Shaping a minibinder against a PC4-like domain

The target is a protein from Posidoniimonas corsicana that contains a transcriptional coactivator p15 (PC4) C-terminal domain. Its binding site joins a strand and loop, rich in arginine, to a helical patch with exposed hydrophobic side chains. The binder is a helical protein of 80 residues. All structures and binding effects described here are computed, not observed.

Target sequence: MTNSTTKNAPVDRVRLGRISAAIWKQTAGDGKTFYNFTIERSYKDEAGNYQSAASFSLGDALVVAKLANLVDTRIRKLMDAEYAASRSDEEYGDAE

Starting binder sequence: MSAEELARILRELLEKKEFEEMERVVDSLDYHDFPKRYIKAYIWNIKEDEDFSEKEMEEYKEQLTDFVYDAKEMNDELNN

In the starting model, the binder's third and fourth helices lie across the target's Arg15 to Arg18 segment and its helical stretch from Gly59 to Lys66.

The first design makes the change N45P in the third helix, where the binder's Asn45 forms hydrogen bonds with the target's Arg18. With N45P, the predicted hold on the target loosens sharply. No reliable bound arrangement emerges, probably because proline lacks a hydrogen-bond donor and distorts the helix.

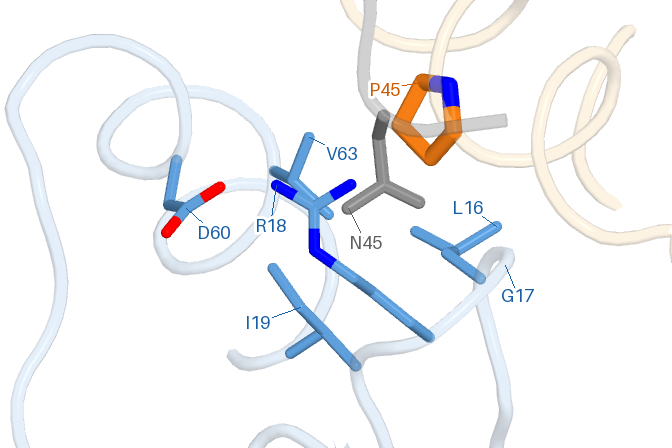
N45P near the target's Gly17 and Arg18, with the old side chain gray, the new one orange and target residues blue. Each close-up shows one of several predicted models, with close polar atoms joined by dashes; the text counts only contacts that most of the models share.

Q63R replaces a fourth-helix glutamine that hydrogen-bonds to the backbone of the target's Arg15 and Gly17 and rests on Leu16. For predicted binding, the change is harmful. Arginine keeps the Leu16 contact but neither hydrogen bond, suggesting that an amide suits this exposed backbone better than a long, positive side chain.

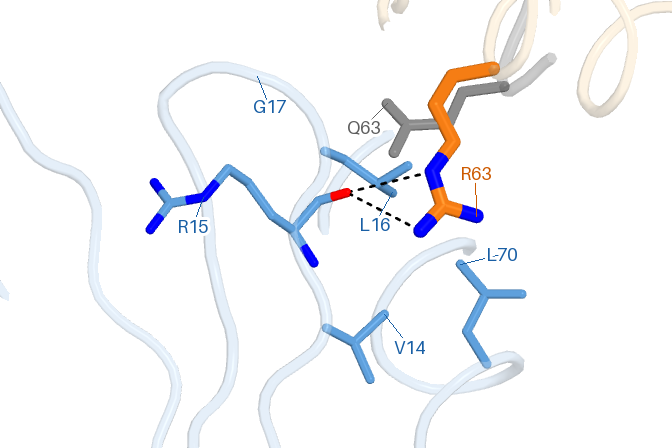
Q63R beside the target's Arg15, Leu16 and Gly17.

The binder's Tyr42, in the third helix, only grazes the target's Leu16, Gly17 and Val63. Grafting Y42V onto the running best loosens its modelled grip. Valine sits against Leu16, but the binder's Tyr38, Asn45 and Asp49 each lose a contact, so it may be too small to support its neighbours.

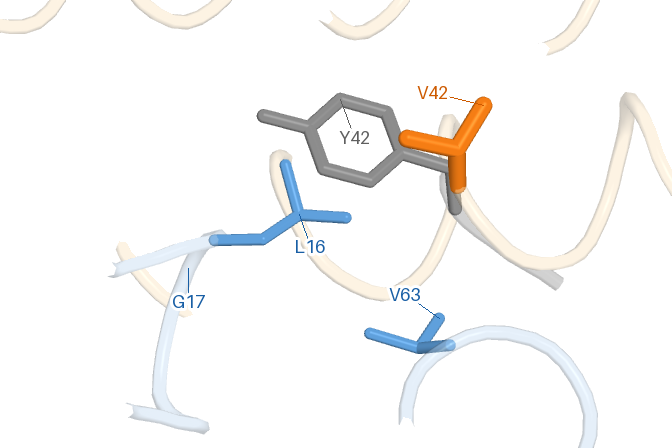
Y42V with the target's Leu16, Gly17 and Val63.

The binder is next altered by E59P, at a fourth-helix glutamate that brushes the target's Arg15. Its predicted grip stays much as it was, and the change is not kept. Proline makes no lasting contact with the target, and this peripheral position seems to contribute little.

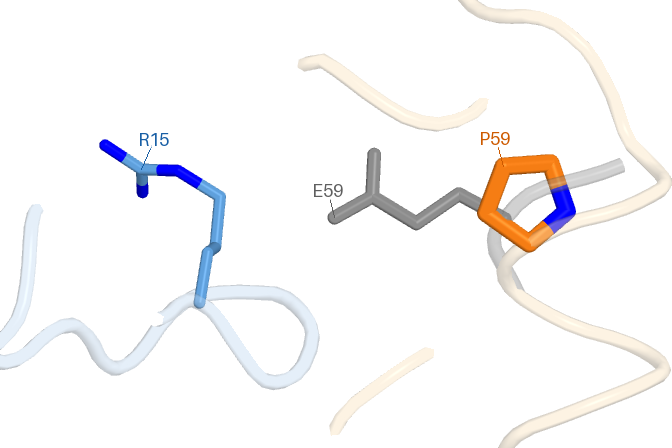
E59P near the target's Arg15.

One design combines A41S, N45S and E56R. In the binder, Ala41 rests on the target's Leu62, Asn45 bonds to its Arg18, and the loop residue Glu56 has no stable contact. With these changes the predicted hold tightens, and the design becomes the running best. Ser41 lightly meets the target's helix, Ser45 retains a hydrogen bond to the Arg18 backbone, and Arg56 lies against the target's Arg15 despite their like charges. The binder's Asp49 also gains a salt bridge to Arg15. The serines may allow a closer fit, but no single change can be credited.

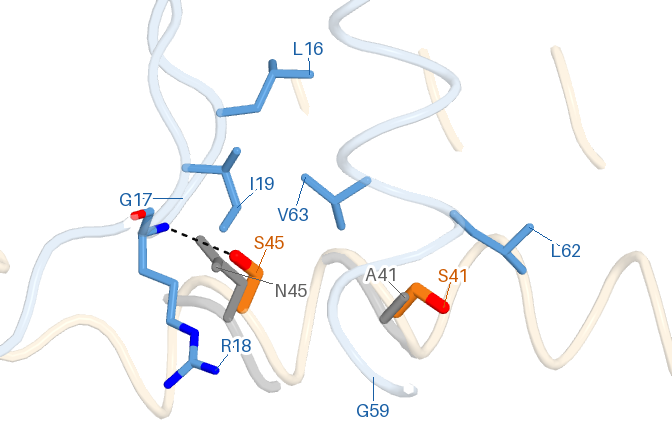
A41S and N45S facing the target's Arg18, Gly59, Leu62 and Val63.

S45W replaces the serine bonded to the target's Arg18 backbone. For binding, it is predicted to be very harmful, and no dependable complex forms. Since asparagine and serine both fit, the position appears to need a compact hydrogen-bonding group and to lack room for an indole ring.

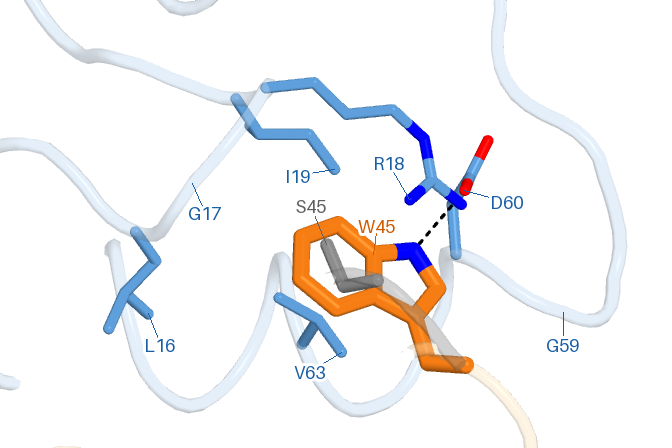
S45W among the target's Gly17, Arg18, Ile19 and Asp60.

The binder's Ser41 lies in light contact with the target's Gly59, Leu62 and Val63. Grafting S41K onto the running best greatly loosens its computed grip. The binder finds no convincing placement, plausibly because a long, charged side chain cannot fit where the helices approach closely.

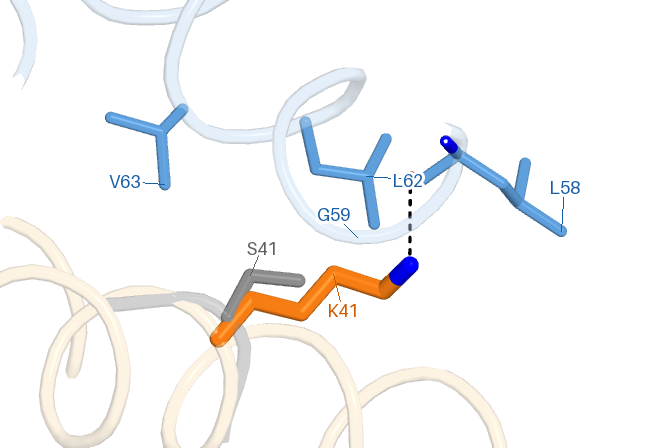
S41K opposite the target's Gly59, Leu62 and Val63.

W44F alters a third-helix tryptophan that lies across the target's Arg18, Gly59 and Asp60. The predicted grip is tightened, making this the running best. Phenylalanine keeps only the Gly59 contact, but the binder's Ser41 now rests on Leu62 and hydrogen-bonds to the backbone of Gly59 and Val63. The smaller ring probably lets the helix settle closer while still covering the flat surface that glycine offers.

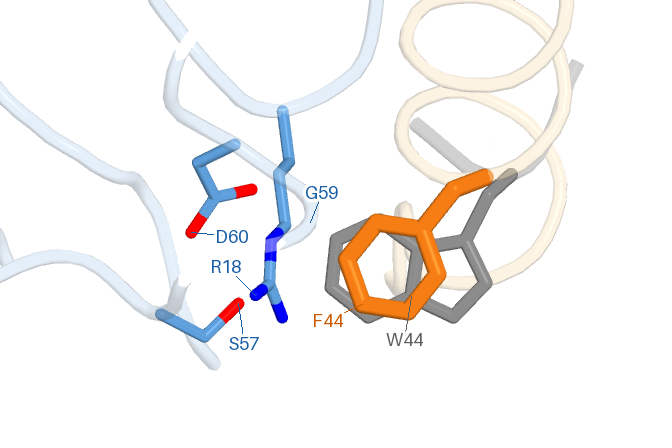
W44F with the target's Arg18, Gly59 and Asp60.

Y38M replaces a third-helix tyrosine that leans on the target's Leu62 and Lys66. With it, the modelled hold is essentially unchanged, and the tyrosine stays. Methionine merely skims Leu62, which suggests that the ring's contacts are dispensable here.

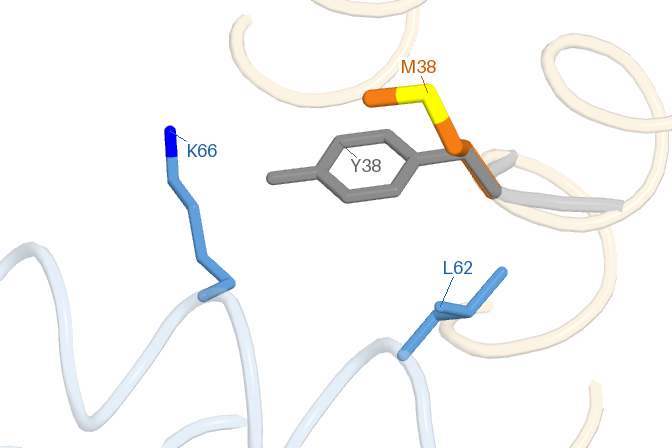
Y38M near the target's Leu62 and Lys66.

Another design joins F34W, F44A and D49E. The binder's Phe34 covers the target's Leu62, Phe44 covers Gly59, and the loop residue Asp49 pairs with Arg15 while touching Gly17 and Arg18. For predicted binding, the combination is severely harmful, leaving no trustworthy complex. Added bulk at position 34, the missing ring at 44 or the longer acid at 49 could each be responsible.

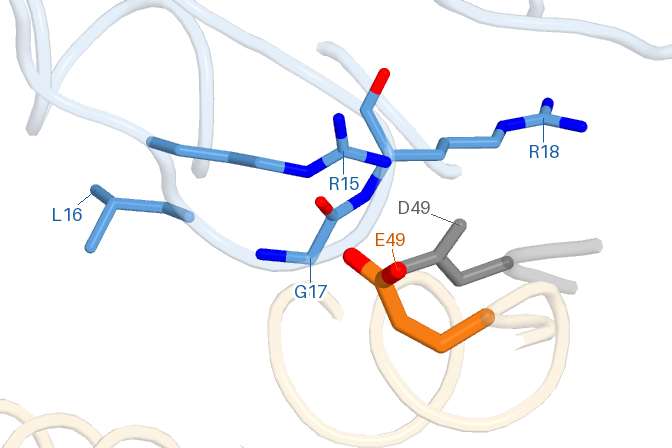
D49E, superimposed on the earlier design's pose, beside the target's Arg15, Gly17 and Arg18.

S41R returns to the serine now bonded to the backbone of the target's Gly59 and Val63. Grafting it onto the running best loosens the predicted grip greatly. Arginine presses on Gly59 and Leu62 without those hydrogen bonds, and the binder's Phe67 loses touch with Val63. As with lysine, a long cation seems to pry the surfaces apart.

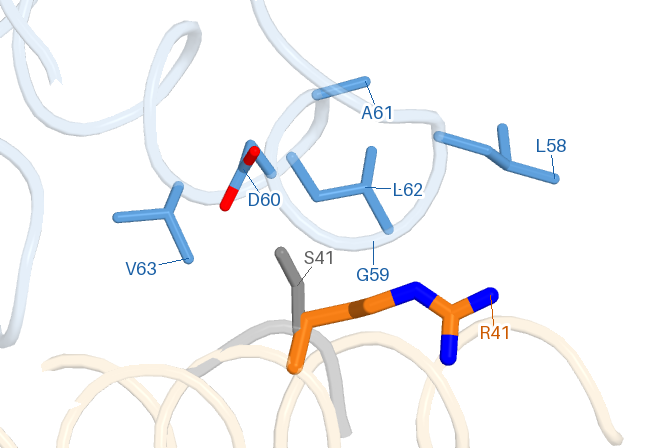
S41R against the target's Gly59, Leu62 and Val63.

The binder is altered by E48N, at a third-helix glutamate resting on the target's Arg18. Its computed grip remains about the same, and the change is set aside. Asparagine makes the same contact, so a negative charge appears unnecessary here.

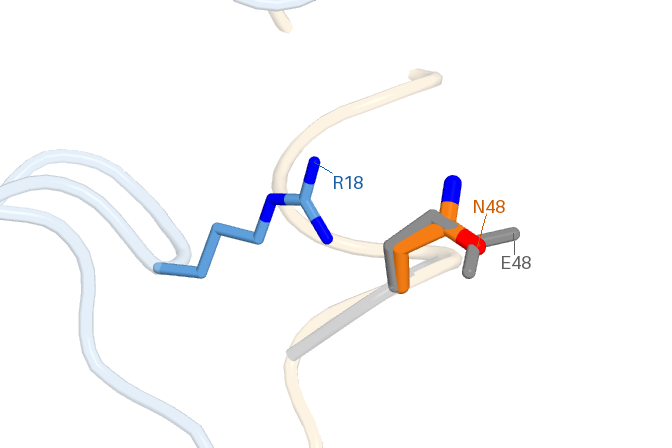
E48N beside the target's Arg18.

D66H replaces a fourth-helix aspartate that scarcely reaches the target's Lys66. With D66H, the predicted hold loosens. Histidine touches the lysine just as lightly, so the contacts do not explain the result, although losing a negative charge near it may matter.

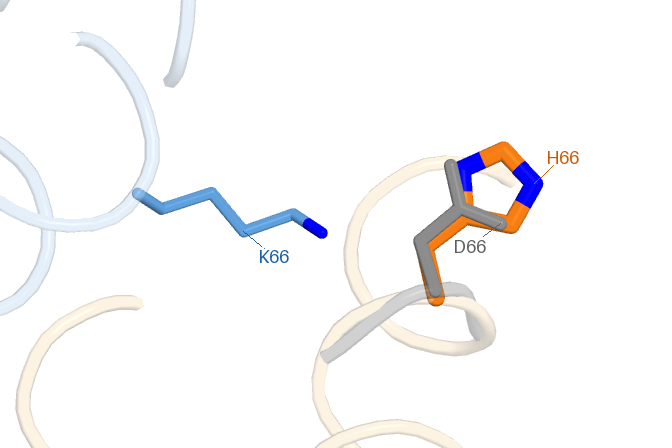
D66H near the target's Lys66.

E50D shortens a binder loop residue that lies against the target's Lys44 and hydrogen-bonds to its backbone. For predicted binding, this is beneficial, and the design becomes the running best. Aspartate makes the same contacts, leaving the gain unexplained, though a shorter side chain may give up less flexibility on binding.

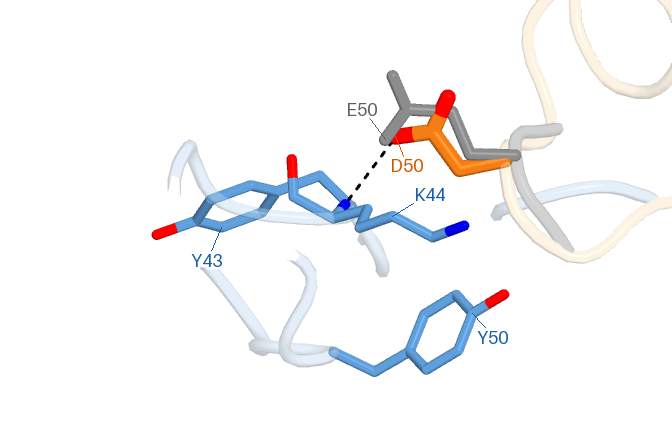
E50D with the target's Tyr43, Lys44 and Tyr50.

The binder's Phe34, in the third helix, rests on the target's Leu62. Grafting F34L onto the running best leaves its modelled grip about unchanged, and phenylalanine is retained. Leucine covers the same residue, so hydrophobic contact seems to suffice without a ring.

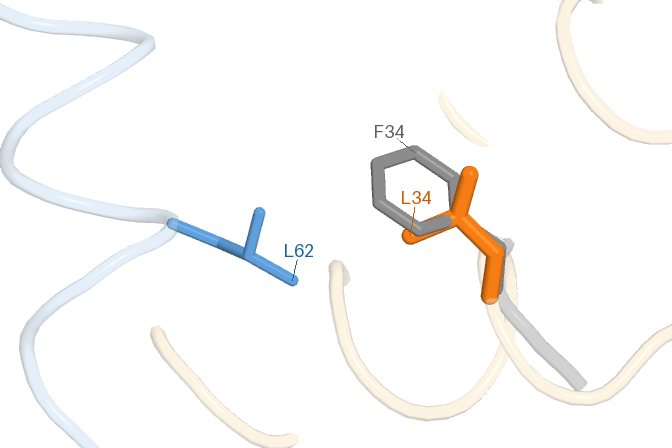
F34L against the target's Leu62.

The binder is then altered by F34L, Y38H and F67M together. Phe34 and Tyr38 both meet the target's Leu62, Tyr38 also meets Lys66, and Phe67 spans Leu16, Val63 and Lys66 from the fourth helix. The predicted grip is loosened. Leu34 keeps its contact, but His38 no longer reaches Leu62, nor Met67 Val63. Because F34L alone is tolerated, the cost probably comes from the other changes or from cumulative thinning of the hydrophobic cover.

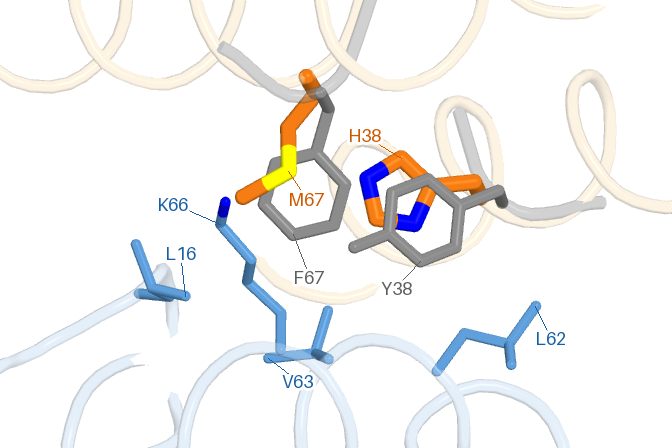
Y38H and F67M with the target's Leu16, Leu62, Val63 and Lys66.

Y42I replaces the binder's tyrosine, which now rests on the target's Leu16. With it, the predicted hold is roughly unchanged, and the change is not adopted. Isoleucine keeps that contact, and the binder's Gln63 regains its bond to Gly17 while Ser41 loses its bonds to the target's backbone. Isoleucine may fill the space better than valine, though the two are tested in different backgrounds.

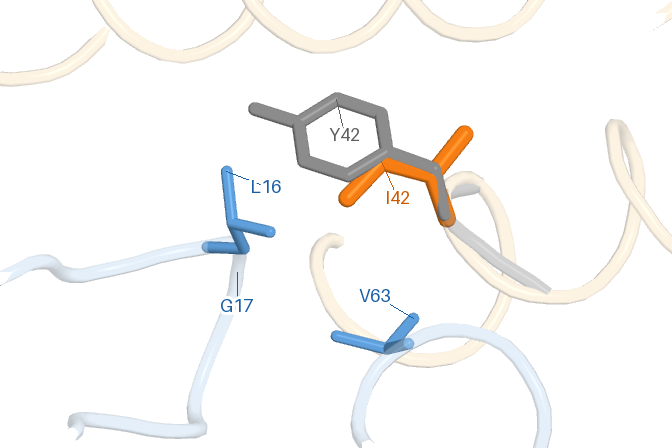
Y42I with the target's Leu16, Gly17 and Val63.

The best design overall carries A41S, W44F, N45S, E50D and E56R. It is predicted to bind far better than the starting design, and its interface is modelled with confidence.

Final binder sequence: MSAEELARILRELLEKKEFEEMERVVDSLDYHDFPKRYIKSYIFSIKEDDDFSEKRMEEYKEQLTDFVYDAKEMNDELNN

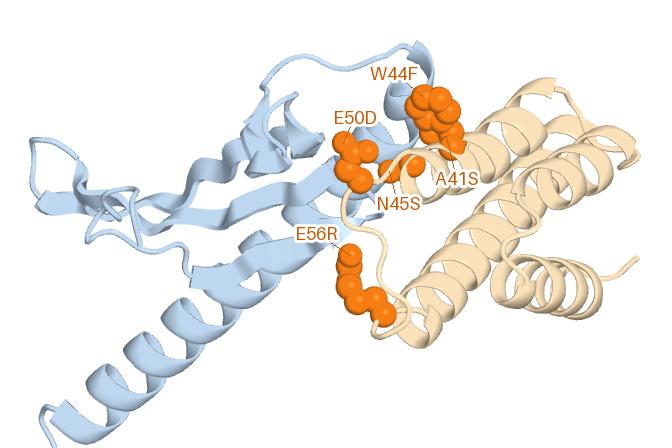
The final complex, with the target pale blue, the binder pale orange and side chains that differ from the start shown as orange spheres.

The predictions favor a binder that approaches this target closely and hydrogen-bonds to its exposed backbone. Small polar side chains suit binder positions 41 and 45, facing the target's helix and its Arg18 loop, while glutamine at 63 serves the strand at Arg15. Phenylalanine is preferred to tryptophan at 44, over the target's Gly59. Binder positions 34, 38, 42 and 67 supply hydrophobic cover for the target's Leu16, Leu62 and Val63, with some latitude at the first three. Around this core, the favored design places aspartates at 49 and 51 against the target's Arg15, at 50 against its Lys44, and at 66 and 70 near its Lys66, although those at 49, 51 and 70 are never varied alone. The predictions argue most strongly against long positive side chains at 41 and proline or tryptophan at 45, and also against arginine at 63, valine at 42, histidine at 66 and trimming several aromatic residues at once.